# Substitutions in an antibody against a heavy metal-associated domain

The antibody Fv studied here covers two neighboring patches on a heavy metal-associated domain protein from Eubacteriales. Its heavy chain lies across an acidic helix and the adjacent strands, while its light chain meets a cysteine-bearing loop and the start of another helix.

Target sequence: MKKIIKIDGMGCQHCVNRITEALSAIDGVEVLEVSLEDKSATVDVEESITDEILMEAIDEEGFEPIECFLA

Starting antibody: VH: QVQLQESGPGLVAPSQSLSITCTVSGFLLAPSEINWVRQPPGKGLEWLGMIRFKSKTGYNSALKSRLSISKDNSKSQVFLKMNSLHTDDTARYYCARAEGHYLAYWGQGTTVTVSS VL: DIVLTQSPASLSASVGETVTITCRASGNVDGDLAWYQQKQGKSPQLLVYYASYLADGVPSRFSGSGSGTQYSLKINSLQPDDFGSYYCQHYYITPFTFGGGTKLEIK

Here is the predicted structure of the unmutated complex.
């Protein structure tokens, strides 16, 4: 299923790369896009992957997970 | 406009406790990382700790036993508490909002003097 | 804890000169390094993050570089407004320690 995470604090391509790698490291998560313009990440996730798992990965990198919802 | 403003007691006696409030605006506090930094007169910056998403905290190793950081998301306030004050705790205390863990926005700081 | 050692502790230079300040970490910080400028009586301000990215509004005469344990801040063509103190900070692992600072004074 596809989910969108809204993220604050991404200022550059390096930030995008860090978020992409952090989300991709989660077993059962495929990163489809991380967008500076939309301040969001779009992922395809297995049923076991909760919104909290995604939001905590963003927070661990020092960015601000605003919300997570179905695409 | 991202803004942070510190408010503290000014003068505190040794052995007492320090409480400083950081009031924030222009962003949501709940998902944000707020750091505390101090600067003794004429000296460098010292990282004290931070609070972030779901009230997770981290502290300066040397000060950990005396520090507590908490927040009230509904009031957009972050609190720094330090117990058992020494004169060496005299400093300007800052709160700062992090992005990617680096400190992008700083408050103006509040001076705390620890003296008899 | 990772200790950051800045060099020099103080520096005198003239307007128009180029200066370099260094920050050495006691362990790898993997580019998670920021530089801050603090003018007398003011709050610090972010200059550089991720070792080499300029914060918004920072003039291009500032540049950061380095990797691993060795980092530097270069200021080309010094302006009067550049005098003050400079601090490095890592944010690789808590505690997010600062360097001891470099005071840049007008010659």
């Amino acid at each position: 299923m596809k989910k969108i995470i809204k993220i604050d604090g991404m200022g550059c391509q390096h930030c995008v790369n860090r978020i992409t790698e952090a989300l991709s490291a989660i077993d059962g998560v495929e990163v489809l896009e991380v967008s500076l313009e939309d301040k969001s990440a779009t992922v395809d996730v297995e049923e076991s992957i909760t919104d909290e798992i995604l939001m905590e990965a963003i927070d661990e990198e020092g960015f601000e997970p605003i919300e997570c919802f179905l695409a | 406009q991202v803004q942070l403003q510190e408010s503290g007691p000014g003068l505190v006696a040794p052995s007492q406790s320090l409480s400083i409030t950081c009031t924030v605006s222009g962003f949501l506090l709940a998902p944000s990382e707020i750091n505390w930094v101090r600067q003794p007169p004429g000296k460098g910056l010292e990282w004290l700790g931070m609070i972030r998403f779901k009230s997770k905290t981290g502290y300066n190793s040397a000060l950990k036993s005396r520090l507590s950081i908490s927040k009230d998301n509904s009031k957009s306030q972050v609190f720094l508490k330090m117990n058992s004050l020494h004169t060496d705790d005299t400093a300007r205390y800052y709160c700062a909002r992090a992005e990617g863990h680096y400190l992008a926005y700083w408050g103006q700081g509040t001076t705390v003097t620890v003296s008899s | 804890d990772i200790v950051l050692t800045q060099s020099p502790a103080s520096l005198s230079a003239s307007v128009g000169e180029t200066v370099t300040i260094t920050c050495r970490a006691s362990g790898n910080v993997d580019g998670d390094l920021a530089w801050y400028q603090q003018k007398q009586g003011k709050s610090p301000q972010l200059l550089v993050y991720y070792a080499s990215y300029l914060a918004d509004g920072v003039p291009s005469r500032f540049s950061g570089s380095g990797s691993g344990t060795q980092y530097s801040l270069k200021i080309n063509s010094l302006q009067p407004d550049d005098f003050g103190s400079y601090y490095c900070q890592h944010y690789y692992i808590t505690p997010f320690t600062f360097g001891g600072g470099t005071k840049l004074e007008i010659k």

Residues are numbered sequentially along each chain. Heavy-chain Arg52, Lys54 and Lys56 face the acidic helix, which carries target Glu52, Glu56, Asp59 and Glu60, and heavy-chain Arg97 pairs with target Asp8 and Glu64. The light chain covers target Cys12, His14 and Arg18.

All structures and outcomes here are computed predictions, untested by experiment. Each design is compared with its parent sequence, the best one so far.

## Heavy-chain F53W/E99H

Does F53W/E99H confer improved recognition of the target? Yes, predicted recognition improves.

In CDR-H2, Trp53 rests on target Met55, Glu56, Asp59 and Pro65, as phenylalanine does. In CDR-H3, His99 keeps the contact with target Gly9. A broader ring may help, as may removing a negative charge near an acidic surface, but their contributions cannot be separated. Both substitutions are carried forward.

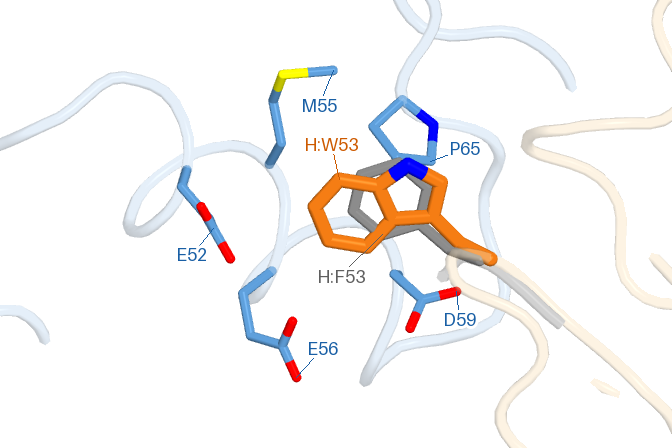
Heavy-chain F53W (old side chain gray, new orange) with target Glu52, Met55, Glu56, Asp59 and Pro65 (blue). The close-ups each come from a single predicted structure, whose polar contacts are dashed; the discussion ignores those that don't recur across predictions.

## Light-chain Y50W

Is binding preserved in the Y50W variant? Yes, predicted binding is essentially preserved.

Either aromatic ring at this CDR-L2 position lies against target His14 and Arg18. The larger one finds no new partner, and the parent sequence keeps tyrosine.

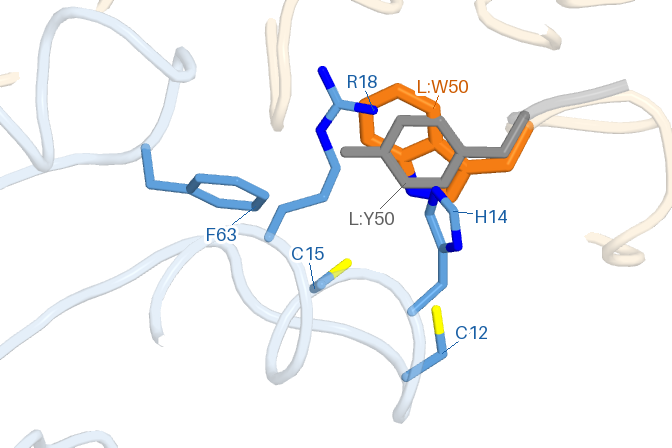
Light-chain Y50W with target Cys12, His14, Cys15, Arg18 and Phe63.

## Heavy-chain K56R / light-chain Y53R

What does K56R/Y53R do to affinity? It lowers the predicted affinity.

Heavy-chain Lys56 in CDR-H2 forms salt bridges with target Glu56, Asp59 and Glu60. Arginine keeps only Glu56, and heavy-chain Arg52 also loses Glu60. In CDR-L2, Arg53 retains tyrosine's contact with target Cys12 but gives up His14. Either set of losses could matter, and neither substitution is kept.

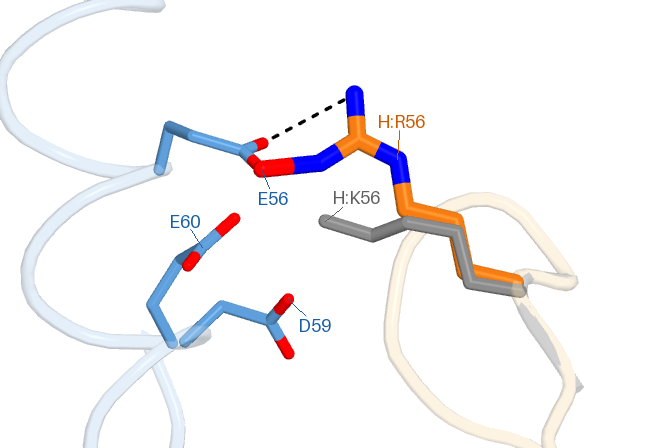
Heavy-chain K56R with target Glu56, Asp59 and Glu60.

## Heavy-chain W53L

Is it true that W53L would impair recognition? No, predicted recognition stays about steady.

Leucine loses the ring's contacts with target Met55, Glu56 and Pro65, but still touches Asp59 and adds a backbone hydrogen bond to it. The salt bridge to target Glu56 passes from heavy-chain Lys56 to Lys54. A ring thus seems dispensable here, though without a gain Trp53 stays.

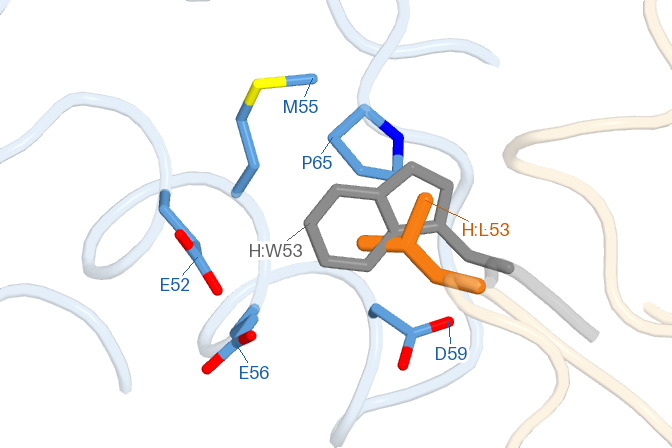
Heavy-chain W53L with target Glu52, Met55, Glu56, Asp59 and Pro65.

## Heavy-chain E33Q

In the computational model, does E33Q tighten or loosen the complex? It tightens it.

This CDR-H1 residue only grazes target Gly62 and Glu64 before and after, so direct contacts do not explain the gain. Glutamine has nearly glutamate's shape without its charge, which probably eases repulsion from the acidic surface. Gln33 joins the parent sequence.

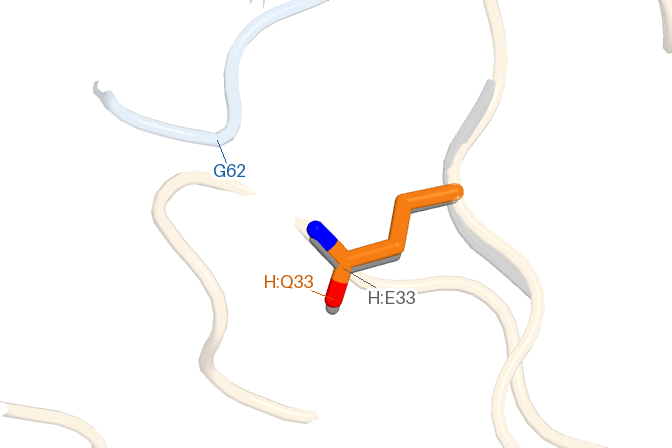
Heavy-chain E33Q with target Gly62.

## Heavy-chain K54H/K56Y

Does K54H/K56Y improve recognition? No, predicted recognition becomes far worse.

In CDR-H2, His54 replaces a salt bridge to target Glu52 with a hydrogen bond. Tyr56 finds no lasting partner in place of target Glu56, Asp59 and Glu60, and heavy-chain Arg52 loses Glu60 too. Removing positive charge opposite the acidic helix is the likely cost. The pair is discarded.

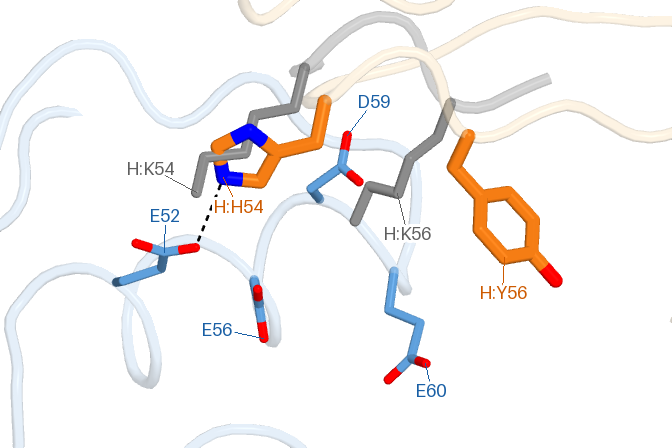
Heavy-chain K54H/K56Y with target Glu52, Glu56, Asp59 and Glu60.

## Heavy-chain S32K/Q33R

Is binding preserved in the S32K/Q33R variant? No, predicted binding is greatly reduced.

In CDR-H1, Lys32 trades serine's hydrogen bond to target Glu64 for salt bridges with Asp8 and Glu64, while Arg33 engages target Asp59 and Gly62. Light-chain Tyr50 gains target Cys12 and Cys15. However, heavy-chain Pro31 leaves target Glu64 and Pro65, and heavy-chain Arg97 loses Asp8. The long side chains may crowd established contacts, outweighing their new salt bridges. Neither is kept.

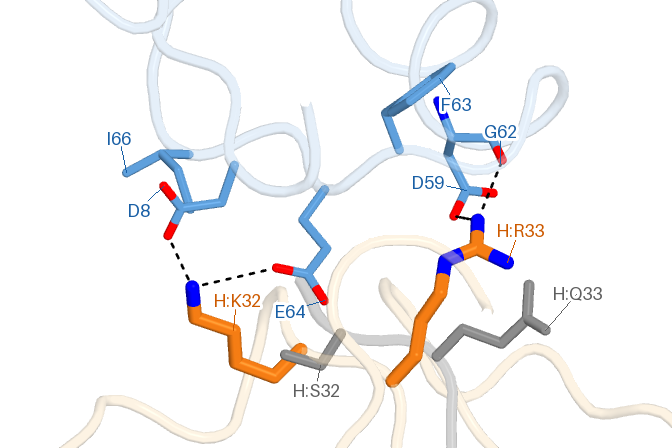
Heavy-chain S32K/Q33R with target Asp8, Asp59, Gly62 and Glu64.

## Heavy-chain S32A/A98S

What does S32A/A98S do to affinity? It raises the predicted affinity.

Ala32 gives up the hydrogen bond to target Glu64, and Ser98 in CDR-H3, like alanine, only brushes target Gly62 and Glu64. The new contacts come from heavy-chain Gln33, which now hydrogen-bonds to the side chain and backbone of target Asp59 and rests against Gly62. The pair may act indirectly, by letting the loops settle differently. Both substitutions are carried forward.

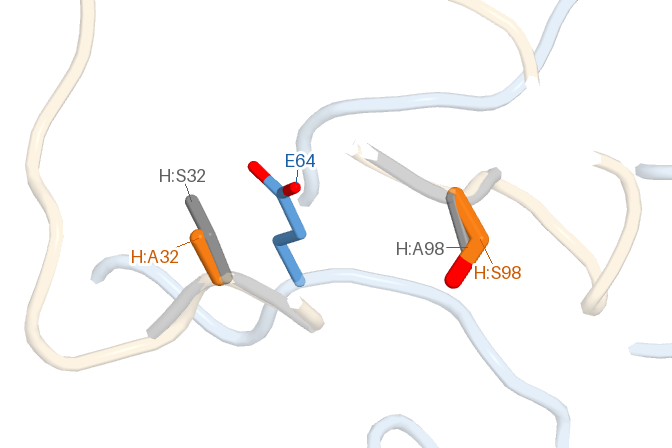
Heavy-chain S32A/A98S with target Glu64.

## Heavy-chain H99N/Y102R

Is it true that H99N/Y102R would impair recognition? No, modelled recognition is about the same.

In CDR-H3, Asn99 stays against target Gly9 and adds a hydrogen bond to Glu64. Arg102 bonds to the backbone of target Gly9, a residue tyrosine scarcely reaches. These bonds may merely repay the cost of displacing water. The parent sequence stands.

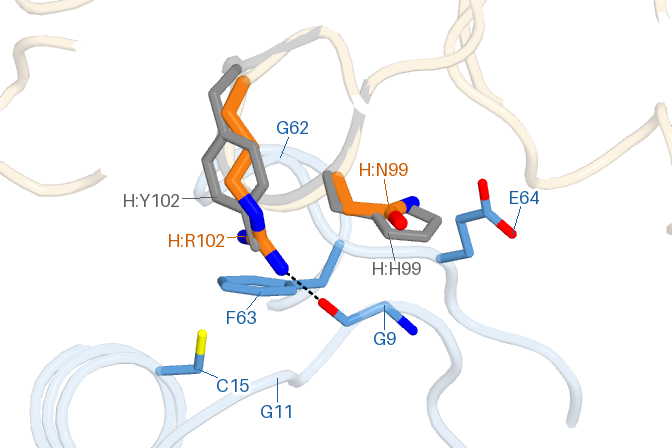
Heavy-chain H99N/Y102R with target Gly9, Cys15 and Glu64.

## Heavy-chain W53K

Does W53K tighten or loosen the modelled complex? It loosens it greatly.

In this parent sequence, Trp53 spans target Glu52, Met55, Glu56, Asp59 and Pro65. Lysine forms a salt bridge with Glu52 and keeps Met55 and Pro65, but leaves Glu56 and Asp59. Heavy-chain Arg52 also loses its packing against Asp59. Since leucine is tolerated, this position seems to favor hydrophobic bulk despite the surrounding acids. Trp53 stays.

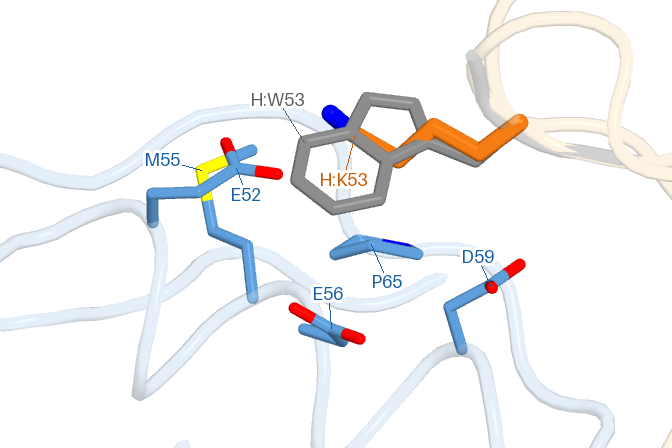
Heavy-chain W53K with target Glu52, Met55, Glu56, Asp59 and Pro65.

## Heavy-chain W53V/K54R

Does W53V/K54R confer better recognition? No, predicted recognition worsens sharply.

Of tryptophan's partners, Val53 retains only target Asp59, against which heavy-chain Arg52 no longer packs. Arg54 keeps the salt bridge to target Glu52 and adds one to Glu56. Short, beta-branched valine may fit less well than leucine, although arginine could share the blame. Both are dropped.

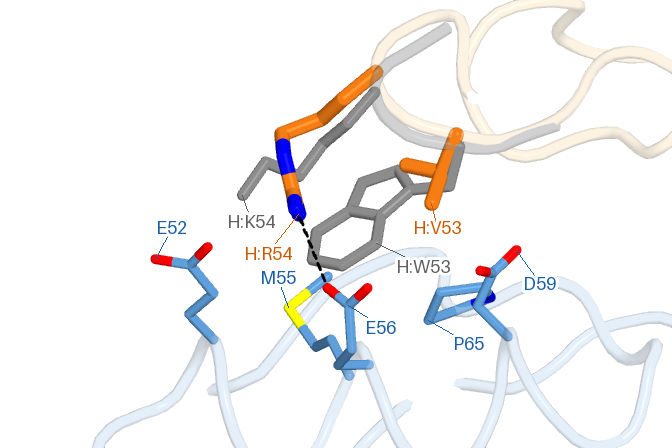
Heavy-chain W53V/K54R with target Glu52, Met55, Glu56, Asp59 and Pro65.

## Heavy-chain P31W / light-chain Y53T

Is binding preserved with P31W/Y53T? No, predicted binding is reduced.

Pro31 in CDR-H1 sits on target Glu64 and Pro65. Tryptophan instead covers Pro65 and Ile66 and hydrogen-bonds to the Pro65 backbone. Heavy-chain Trp53 loses target Pro65, perhaps through crowding, and heavy-chain Lys56 loses target Glu60. The short light-chain Thr53 reaches target Cys12 but no longer His14. Either substitution could be responsible, and neither is kept.

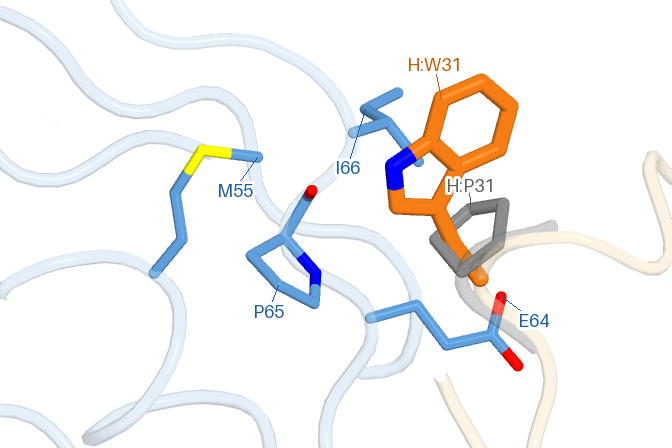
Heavy-chain P31W with target Met55, Glu64, Pro65 and Ile66.

## Heavy-chain A32N/K56N

What does A32N/K56N do to affinity? It lowers the predicted affinity steeply.

Short, neutral Asn56 makes no stable contact, forfeiting lysine's salt bridges with target Asp59 and Glu60. Asn32 presses closer to target Glu64, which gains a hydrogen bond from heavy-chain His99 but loses its salt bridge with heavy-chain Arg97. Heavy-chain Trp53 also leaves target Glu52. Lost charge pairing at both sites plausibly explains the drop, and the parent sequence stands.

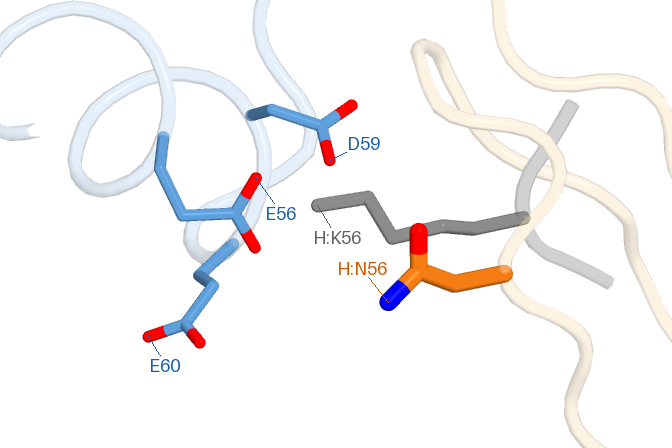
Heavy-chain K56N with target Glu56, Asp59 and Glu60.

## Light-chain Y50R/Y53M

Is it true that Y50R/Y53M would impair recognition? Yes, predicted recognition is severely impaired.

Both CDR-L2 tyrosines cover target Cys12 and His14 in the parent sequence, and Tyr50 also reaches Cys15. The variant cannot be placed reliably on the target, so its contacts are unknown. Flat aromatic rings may suit this patch better than flexible chains. Both tyrosines stay.

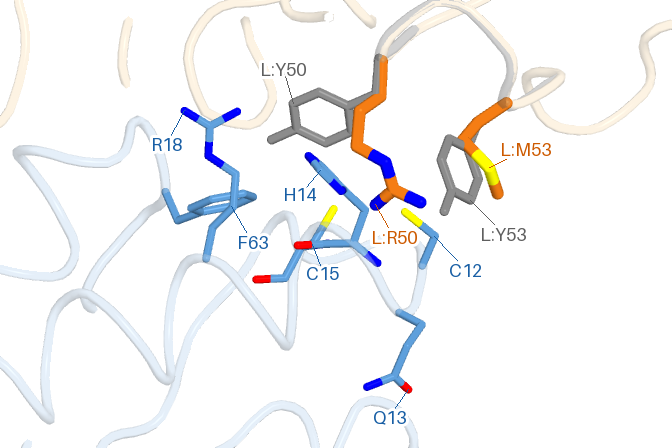
Light-chain Y50R/Y53M, laid onto the parent's pose, with target Cys12, His14, Cys15 and Arg18.

## Light-chain D32L

In the model, does D32L tighten or loosen the complex? It loosens it.

Asp32 in CDR-L1 forms a salt bridge with target Arg18, whereas uncharged leucine hardly meets it. Negative charge appears useful opposite this basic spot on a mostly acidic surface, and Asp32 is retained.

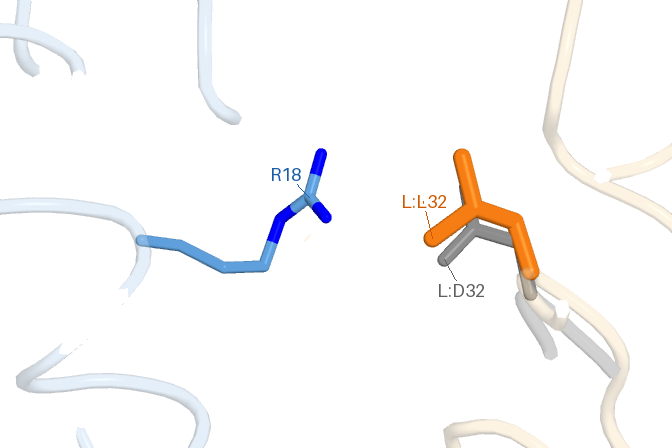
Light-chain D32L with target Arg18.

## Light-chain Y53R

Does Y53R alone improve recognition? No, predicted recognition is far worse.

The antibody adopts a different pose, with Arg53 pairing with target Glu37 and Asp38 instead of covering Cys12 and His14. Losing the ring may weaken the original fit while the new charge favors acids elsewhere. The substitution is discarded.

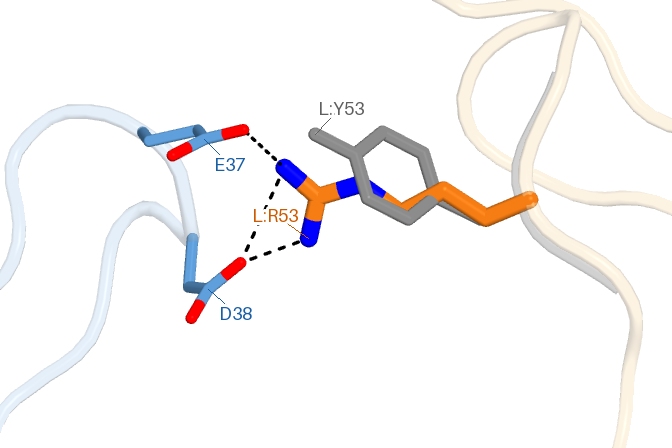
Light-chain Y53R, with the parent laid onto the new pose, beside target Glu37 and Asp38.

## Heavy-chain W53G/R97V

Is binding preserved in the W53G/R97V variant? No, predicted binding falls sharply.

Glycine removes the side chain spanning the target's acidic helix and Pro65, and valine in CDR-H3 cannot reproduce arginine's salt bridges with target Asp8 and Glu64. No dependable pose emerges, and the damage cannot be apportioned. Neither substitution is kept.

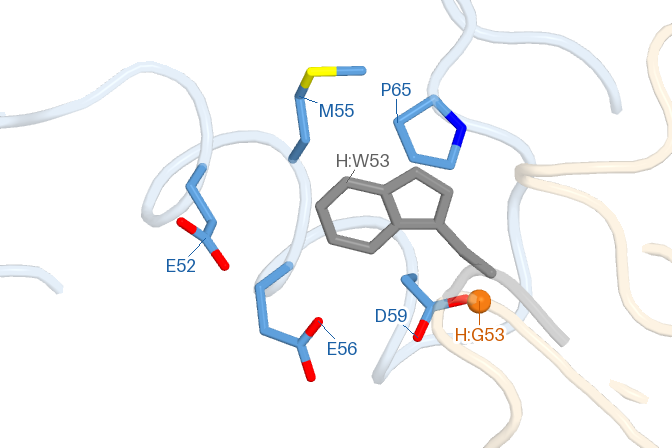
Heavy-chain W53G with target Glu52, Met55, Glu56, Asp59 and Pro65.

## Heavy-chain R97T/H99Y

What does R97T/H99Y do to affinity? It greatly lowers the predicted affinity.

Thr97 loses the salt bridges to target Asp8 and Glu64 and holds no persistent contact. Tyr99 keeps target Gly9 and also leans on Glu64, but neutral packing probably cannot replace the charge pairing. The parent sequence is unchanged.

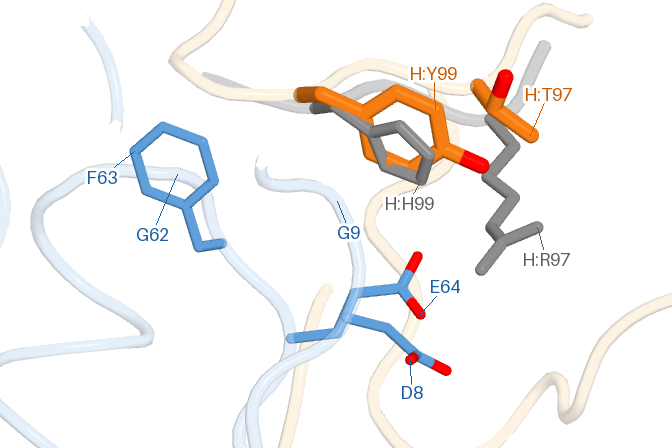
Heavy-chain R97T/H99Y with target Asp8, Gly9 and Glu64.

## What the predictions favor

The best design carries heavy-chain S32A/E33Q/F53W/A98S/E99H and the original light chain. Its interface is confidently modelled, and it is predicted to bind far better than the starting antibody.

Final sequence: VH: QVQLQESGPGLVAPSQSLSITCTVSGFLLAPAQINWVRQPPGKGLEWLGMIRWKSKTGYNSALKSRLSISKDNSKSQVFLKMNSLHTDDTARYYCARSHGHYLAYWGQGTTVTVSS VL: DIVLTQSPASLSASVGETVTITCRASGNVDGDLAWYQQKQGKSPQLLVYYASYLADGVPSRFSGSGSGTQYSLKINSLQPDDFGSYYCQHYYITPFTFGGGTKLEIK

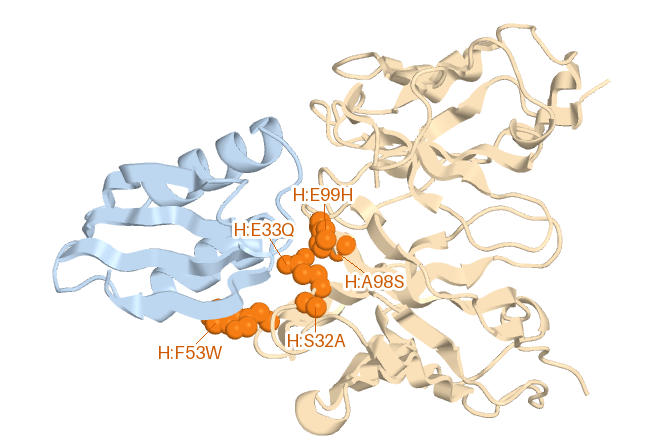
The final complex, target pale blue and antibody pale orange, with side chains that differ from the start as orange spheres.

Opposite the target's acids, the predictions favor positive charge at specific heavy-chain sites: Arg52, Lys54 and Lys56 along the helix, and Arg97 at target Asp8 and Glu64. Heavy-chain position 53 suits a sizable hydrophobic residue, such as tryptophan or leucine. Nearby, the favored heavy chain has Pro31, a small residue at 32, neutral glutamine at 33, and Gly100 and His101 bonding to the target's backbone.

On the light chain, the predictions favor aromatic rings at 50 and 53 over target Cys12 and His14, and Asp32 opposite target Arg18.

They argue against stripping these rings or established salt bridges, enlarging heavy-chain residues 31 to 33, and adding positive charge indiscriminately, especially at position 53 of either chain. Several of these lessons rest on paired substitutions, so they are less certain for any single residue.